# A Three-Helix Minibinder on a DUF3558 Domain

## The starting design

The target is a DUF3558 domain-containing protein from Actinomycetes. The binder is a 74-residue minibinder built from three helices and rich in charged side chains.

Target sequence: MTRAARALAALTCTGLLAGLLGACGDDLNTDTSPVEVEVGEAFSWNSFAVEEGWELNPVERSAGADEVTTPEVKGTITNRSEEERAAIFEMVFSADGSPVATLSCSAAKMVEDQSQQLVCPGLSATMPEDYDAVVVQELRRDTTPS

Starting design: QNEELQELAQVYLQQVIRFIRRRVRDEEEARRYIRAVRKDFRDLLRELQEEEDFQEAIRAIQEFTLRWIYRVRQ

Predicted structure:
């Protein structure tokens, strides 16, 4: 039942990654607060909706003389806002509270209700192992000159 | 759409620079890598401005990033 303003804290993050129970997939998340997600389950963030079935896969890439395997997320994303927008955000895989892979997600500009391919390469990352949390959040930028 | 691609490219640039500073212990050598990275990055930005295909622009950013990550690892 939905009576629990106070239980909100206990309910929402109670070991959730409740990916198995389906995140709050029916409610459109319209803000940019970090959201926990489960690989393959539908989620929303910043009025974008990513449909069920997105995947985390290894991708082998040539890098100079060596071959390297990097993680990549692919899926289908839809713009649910009225504004024509591209999607840009990051997906962070963590183990025991420490990031083990950070992937930068993007999709081409979409009008309202248009879908595009979502691609999130993790070019400086290795395939995450034993991760226990996945968070979608604003793309971090370091704009400080050095 | 060009603004979003430049924003993404900047994120990857900073990731490369951070990787260099973590991996290359000699500060002078790290500075040489970073100068070369920034020079190559200007070429990337020019390429992004000419590229009409979003996926190809993403590929260019990916190739730039991998090129420097693995050059530094060598």

The starting design has no confidently predicted position on the target, so its own contacts cannot be described. It is the first working design, the one each mutation is compared with until a better one replaces it. Structures and binding effects here are all computed; however plausible, none has been measured.

## The ends of helices 1 and 3

The first step is E4I, near the start of helix 1. Applied to the working design, it is predicted to be binding-neutral. I4 sits against the target's A86 and I88, a sensible place for a greasy side chain, but with no reliable view of E4 the contacts cannot say why nothing is gained. The working design keeps E4.

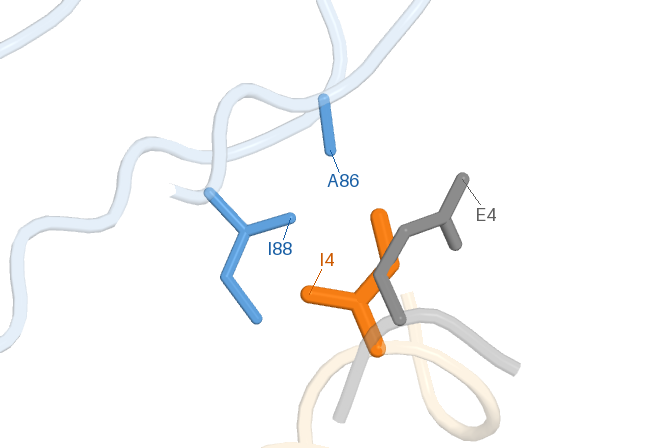
Close-up of E4I, with the old side chain in gray, the new one in orange and the target's A86 and I88 in blue. Throughout, dashed lines are the polar contacts of just the one model drawn; the description keeps to bonds found in a majority of the models.

Next comes Q55E, near the start of helix 3. The Q55E variant is likely to bind the target more avidly than the working design. E55 rests against the target's A108, a small contact that does not explain the gain, and Q55 has no dependable pose for comparison. E55 is carried forward.

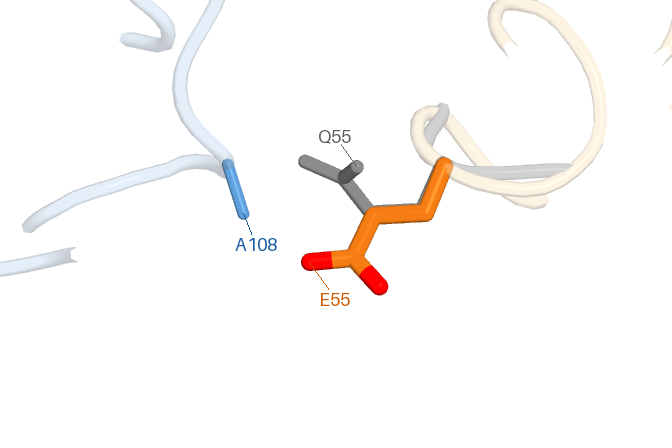
Close-up of Q55E, with the old binder laid onto the new pose and the target's A108 drawn.

E3D/Q10V changes two positions on helix 1. What it does to binding, by prediction, is leave it as is. Neither E3 nor D3 holds a steady contact. Q10 has none either, while V10 packs against the target's R141, where Q14 now joins it. Q74, at the far end of the binder, loses its contact with the target's G64, and gain and loss may roughly cancel. Neither mutation is kept.

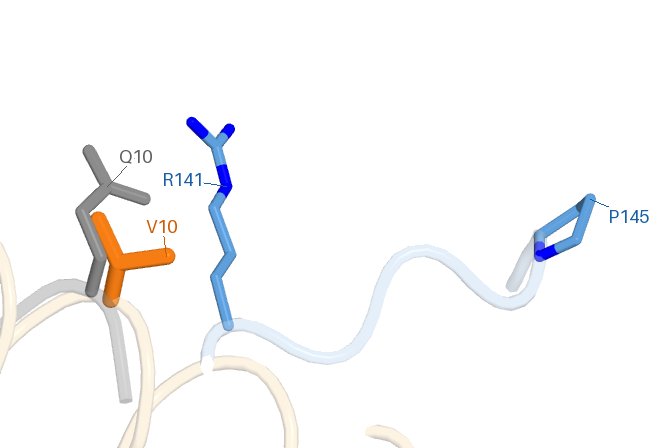
Close-up of Q10V, with the target's R141 and P145 drawn.

Q15K/E28R/Y70A touches all three helices. The predicted affinity it confers trails that of the working design. Before the change, Q15 hydrogen-bonds to the target's S124, Y70 lies against R61, S62 and A63, and E28 touches nothing steadily. The variant has no trustworthy pose. Losing the broad aromatic ring of Y70 may contribute, but the three mutations cannot be separated. All are dropped.

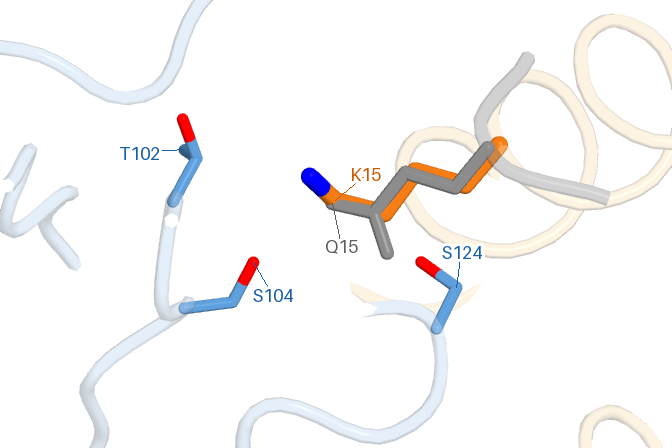
Close-up of Q15K, with the target's T102, S104 and S124 drawn.

## The middle of helix 3

A60L/Q62T alters two neighboring positions in helix 3. Applied to the working design, it is predicted to favor binding. Residue 60 makes no steady contact before or after. Q62 packs on the target's L123, whereas the smaller T62 packs on R61 and P121. The whole pose shifts: I58 reaches P121, L66 reaches A63 and Y70 reaches V68, while L8 leaves I88, F54 leaves A86 and Q15 loses its hydrogen bond to S124. The new nonpolar contacts along helix 3 may outweigh those losses. Both mutations join the working design.

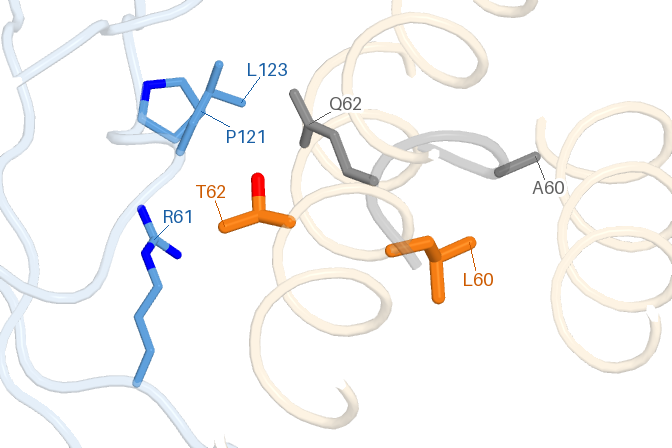
Close-up of A60L/Q62T, with the target's R61, P121 and L123 drawn.

F54I/I58S/Q74Y spans helix 3 and the tail beyond it. This variant is likely to bind the target less avidly than the working design. There, F54 covers the target's S106, A107 and A108, I58 packs on P121, and Q74 hydrogen-bonds to D66. None of the replacements has a confident placement. Swapping a nonpolar isoleucine for polar serine beside a proline is a plausible cost, though the blame cannot be divided. The working design stands.

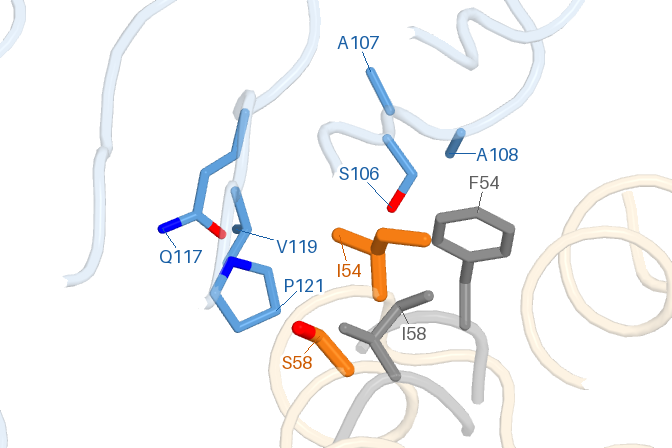
Close-up of F54I/I58S, with the target's S106, A107, A108, Q117, V119 and P121 drawn.

T62P puts a proline in the middle of helix 3. What it does to binding, by prediction, is weaken it severely. T62's contacts with the target's R61 and P121 can no longer be placed with confidence. Proline fits poorly inside a helix, so the likely harm is to the helix that presents the neighboring contacts. T62 stays.

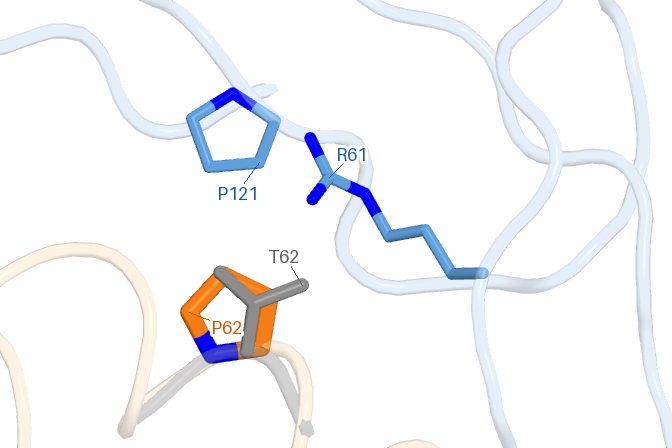
Close-up of T62P, with the variant laid onto the earlier design's pose and the target's R61 and P121 drawn.

L66F lies one turn further along. The computed affinity it confers trails far behind that of the working design. L66 packs on the target's R61 and A63; F66 has no reliable pose. Both side chains are nonpolar, so the likelier problem is the bulk of the ring. L66 stays.

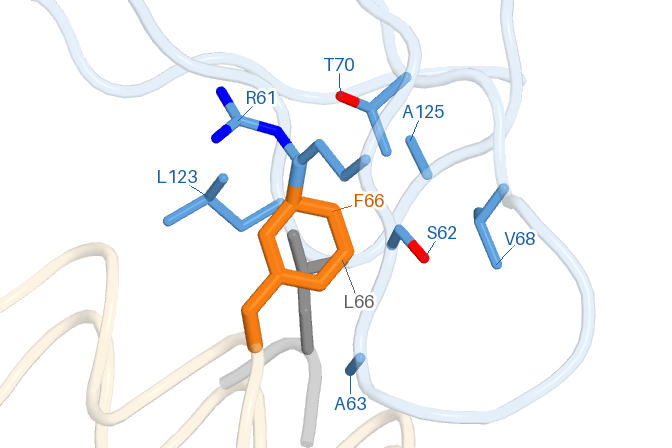
Close-up of L66F, with the target's R61, S62, A63, V68, T70, L123 and A125 drawn.

Q15I/L66E pairs a helix 1 position with the same leucine. Applied to the working design, it is predicted to disfavor binding strongly. Q15 only grazes the target's L123, while L66 again holds R61 and A63; neither replacement can be placed confidently. A charged glutamate is a poor substitute for a leucine lying against alanine, which may be the larger fault, although the pair does not isolate it. Both mutations are discarded.

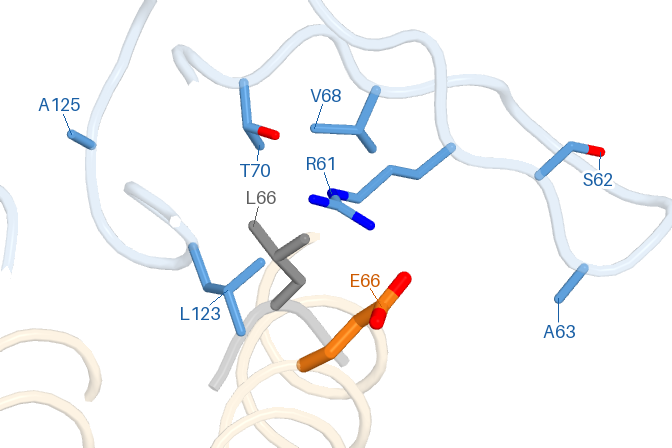
Close-up of L66E, with the target's R61, S62, A63, V68, T70, L123 and A125 drawn.

## Helix 1 beside the target's last strand and tail

Q14N shortens a polar side chain on helix 1. The Q14N variant is likely to bind the target more avidly than the working design. Q14 has no steady contact, and N14 makes only a light one with the target's R141. That is too little to account for the improvement. N14 is carried forward.

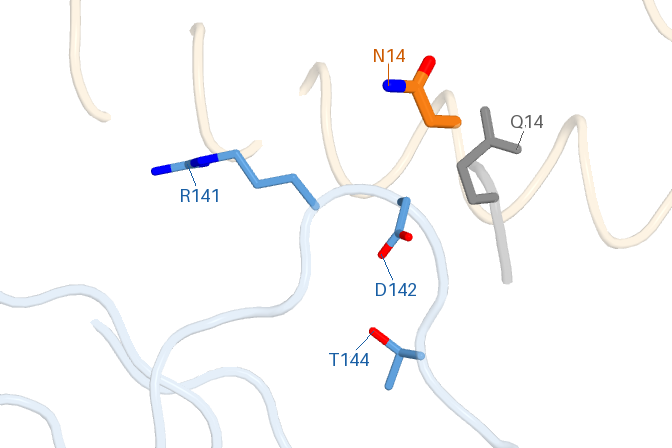
Close-up of Q14N, with the target's R141, D142 and T144 drawn.

L66V returns to helix 3 and trims its leucine slightly. What it does to binding, by prediction, is weaken it greatly. L66 now packs on the target's R61, A63 and T70, and V66 keeps only R61. Contacts elsewhere go too: E4 with A86, F54 with S106 and I58 with P121. The smaller valine probably fills the site less well; with F66 also failing, leucine's size appears to matter in both directions. L66 stays.

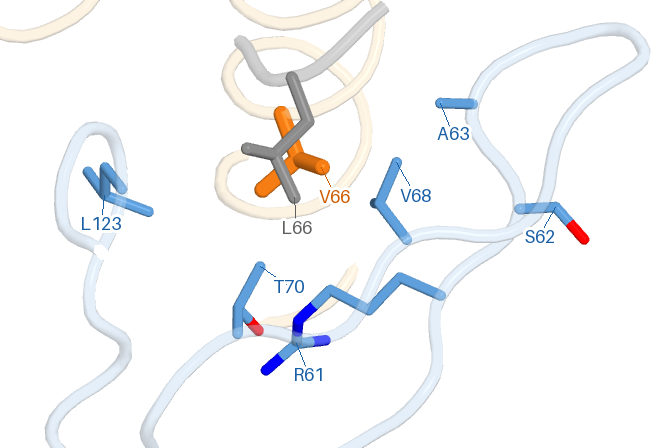
Close-up of L66V, with the target's R61, S62, A63, V68, T70 and L123 drawn.

E4F/Q15V/E63L replaces three polar residues, two on helix 1 and one on helix 3, with nonpolar ones. The predicted affinity it confers trails that of the working design. F4 packs on the target's A86 and I88 just as E4 does, and V15 loses a faint touch on L123. E63, which packs on S62 and hydrogen-bonds to its backbone, gives way to an L63 without steady contact, and L66 and R67 both leave A63. Leucine's side chain cannot replace that hydrogen bond, a likely part of the cost, but the trio cannot be untangled. None is kept.

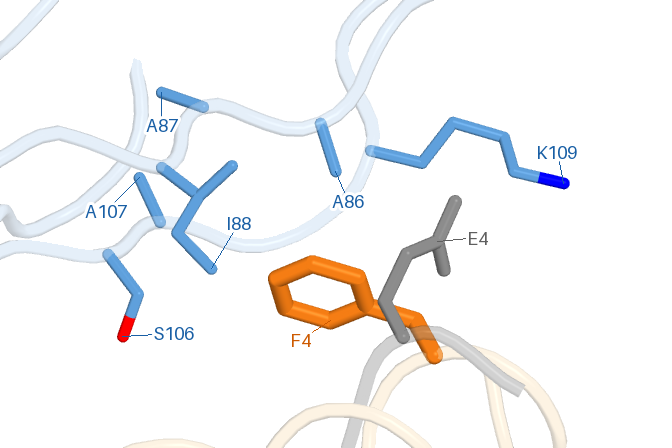
Close-up of E4F, with the target's A86, A87, I88, S106, A107 and K109 drawn.

N14E/Q15K places an acid and a base side by side on helix 1. Applied to the working design, it is predicted to favor binding. E14 gives up N14's light touch on the target's R141. K15, where Q15 merely brushed L123, now hydrogen-bonds to the backbone of R140 and T143 and to T143's side chain, and packs on P145. Y12 gains a hydrogen bond to S104 and F19 reaches T144 and P145, while V11 loses L139. Lysine's long, polar-tipped side chain suits this stretch and may drive the gain, though E14 arrives with it. Both are carried forward.

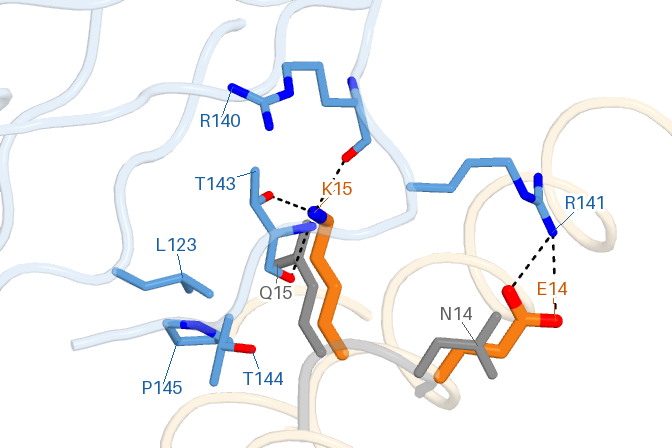
Close-up of N14E/Q15K, with the target's L123, R140, R141, T143, T144 and P145 drawn.

L8M/Q10E/F41L combines two helix 1 mutations with one on helix 2. This variant is likely to bind the target more avidly than the working design. L8 barely meets the target's S106, whereas M8 packs on I88, S104 and S106. Positions 10 and 41 have no steady contact before or after. E4 gains a hydrogen bond to the backbone of K109, E7 reaches I88 and V11 regains L139; in exchange, Y12 loses its bond to S104 and K15 those to the backbone of R140 and T143. Methionine's flexible nonpolar chain may help, but the share of each mutation is unknown. All three are carried forward.

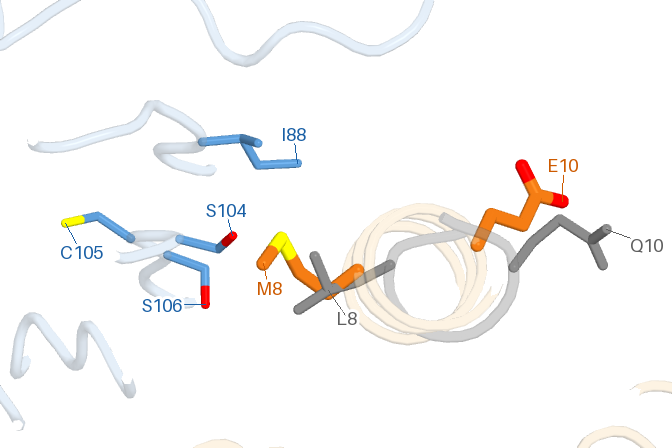
Close-up of L8M/Q10E, with the target's I88, S104, C105 and S106 drawn.

## Helix 2 and the edges of the interface

R38E/K39E reverses two charges on helix 2. What it does to binding, by prediction, is leave it as is. Neither position touches the target steadily with either charge, which probably explains the indifference. Elsewhere E10 forms a salt bridge with the target's R141 and L66 reaches V68, without a predicted benefit. The working design keeps R38 and K39.

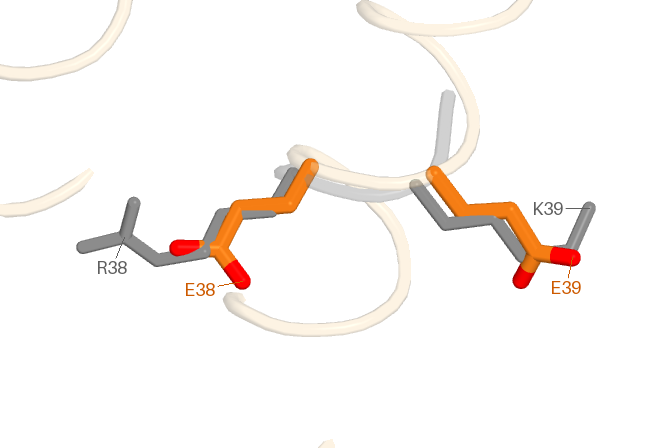
Close-up of R38E/K39E, with no target residue close enough to be drawn.

E4A cuts the helix 1 glutamate down to a stub. The predicted affinity it confers equals that of the working design. E4 packs on the target's A86 and hydrogen-bonds to the backbone of K109; A4 only skims A86, I88, A107 and A108. Y12 and K15 also leave L123, and L66 leaves T70. In return, R18 forms a salt bridge with D142 and E55 packs on K74, which may offset the losses. E4 is retained.

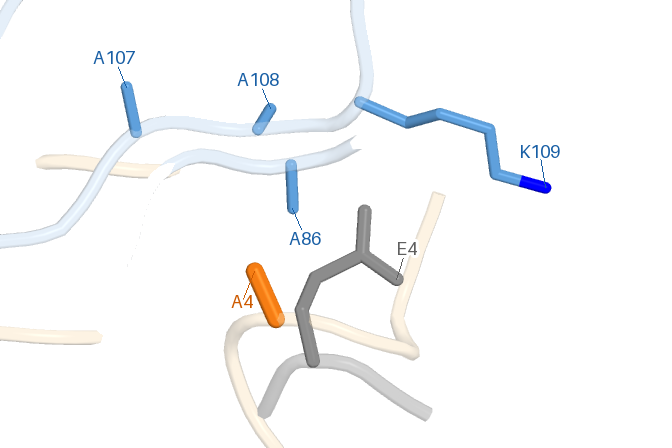
Close-up of E4A, with the target's A86, A107, A108 and K109 drawn.

Q49E/I61A changes one residue on helix 2 and one on helix 3. Applied to the working design, it is predicted to disfavor binding. Neither position has a steady contact before or after. The one recorded loss is E4's hydrogen bond to the backbone of the target's K109, which E4A also gives up at no predicted cost, so the contacts do not explain this result. Both mutations are dropped.

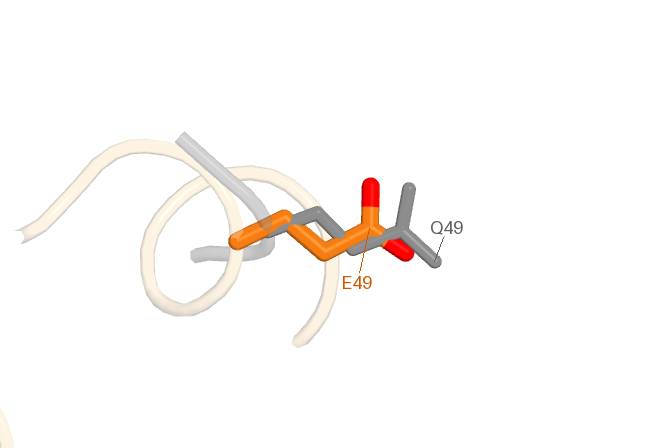
Close-up of Q49E, with no target residue close enough to be drawn.

E14D/I58R pairs a small change on helix 1 with a drastic one on helix 3. This variant is likely to bind the target far less avidly than the working design. E14 lightly touches R140 and R141, while D14 sits near D142, a like charge. I58 packs on P121; R58 instead hydrogen-bonds to S106, backbone and side chain, and packs on V119. E4 and R18 gain contacts with K109 and D142, and F19 with S124, but M8 leaves I88 and S104, and F54 leaves S106. The long, charged arginine probably disturbs its nonpolar surroundings, though D14 may share the blame. Neither is kept.

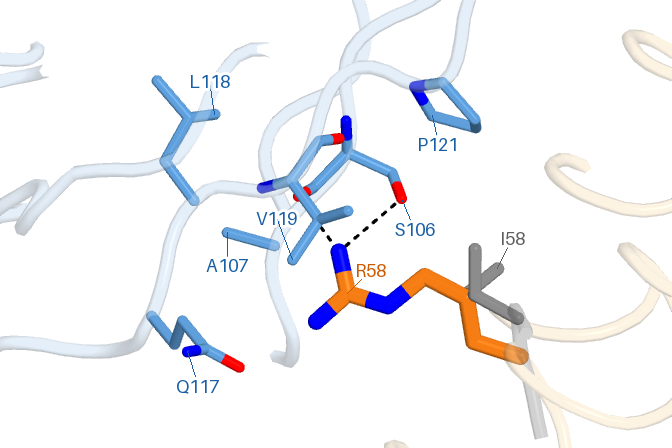
Close-up of I58R, with the target's S106, A107, Q117, L118, V119 and P121 drawn.

Y70A removes the aromatic ring near the end of helix 3. What it does to binding, by prediction, is leave it as is. Y70 packs on the target's A63 and V68, and A70 only grazes A63. E10 gains a salt bridge with R141 and E14 a hydrogen bond to the backbone of D142, which may make up the difference. Y70 remains.

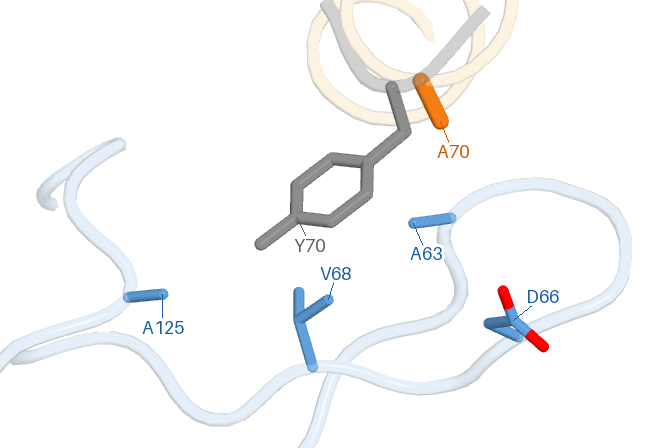
Close-up of Y70A, with the target's A63, D66, V68 and A125 drawn.

## The final design and what this target wants

The best design is the one carrying L8M, Q10E, Q14E, Q15K, F41L, Q55E, A60L and Q62T. It is predicted to bind far better than the starting design, in a confident pose.

Final design: QNEELQEMAEVYLEKVIRFIRRRVRDEEEARRYIRAVRKDLRDLLRELQEEEDFEEAIRLITEFTLRWIYRVRQ

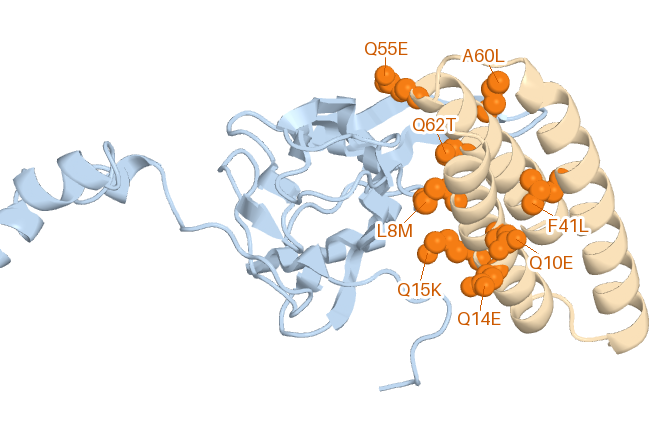
The whole final complex, with the target in pale blue, the binder in pale orange and the side chains that differ from the start as orange spheres.

The predictions favor a binder that lays helices 1 and 3 on the target and leaves helix 2 largely out of contact. The clearest demand is at position 66, where leucine meets the target's R61, A63, T70 and L123. Phenylalanine and valine each fail badly alone, and glutamate fails in a pair, so both size and nonpolar character seem to count.

Around it, position 58 favors a nonpolar side chain against P121; serine and arginine both appear only in losing combinations. F54 covers S106, A107 and A108, and its one replacement, isoleucine, is likewise untested alone. Position 62 suits a small threonine against R61 and P121, and proline there should be avoided. E55 is favored on its own evidence, and in the final pose it forms a salt bridge with K74. E63 is worth keeping for its hydrogen bond to the backbone of S62, though its loss was never isolated.

On helix 1, methionine at position 8 and lysine at position 15 belong to winning combinations, while isoleucine and valine at 15 occur only in losing ones. Acids suit the neighborhood of R141, where E7 forms a salt bridge. Position 4 is forgiving, since isoleucine and alanine are both predicted to be neutral, and so is position 70, where alanine alone costs nothing. The predictions thus favor protecting the nonpolar center of helix 3 first, then adding polar and charged contacts around it.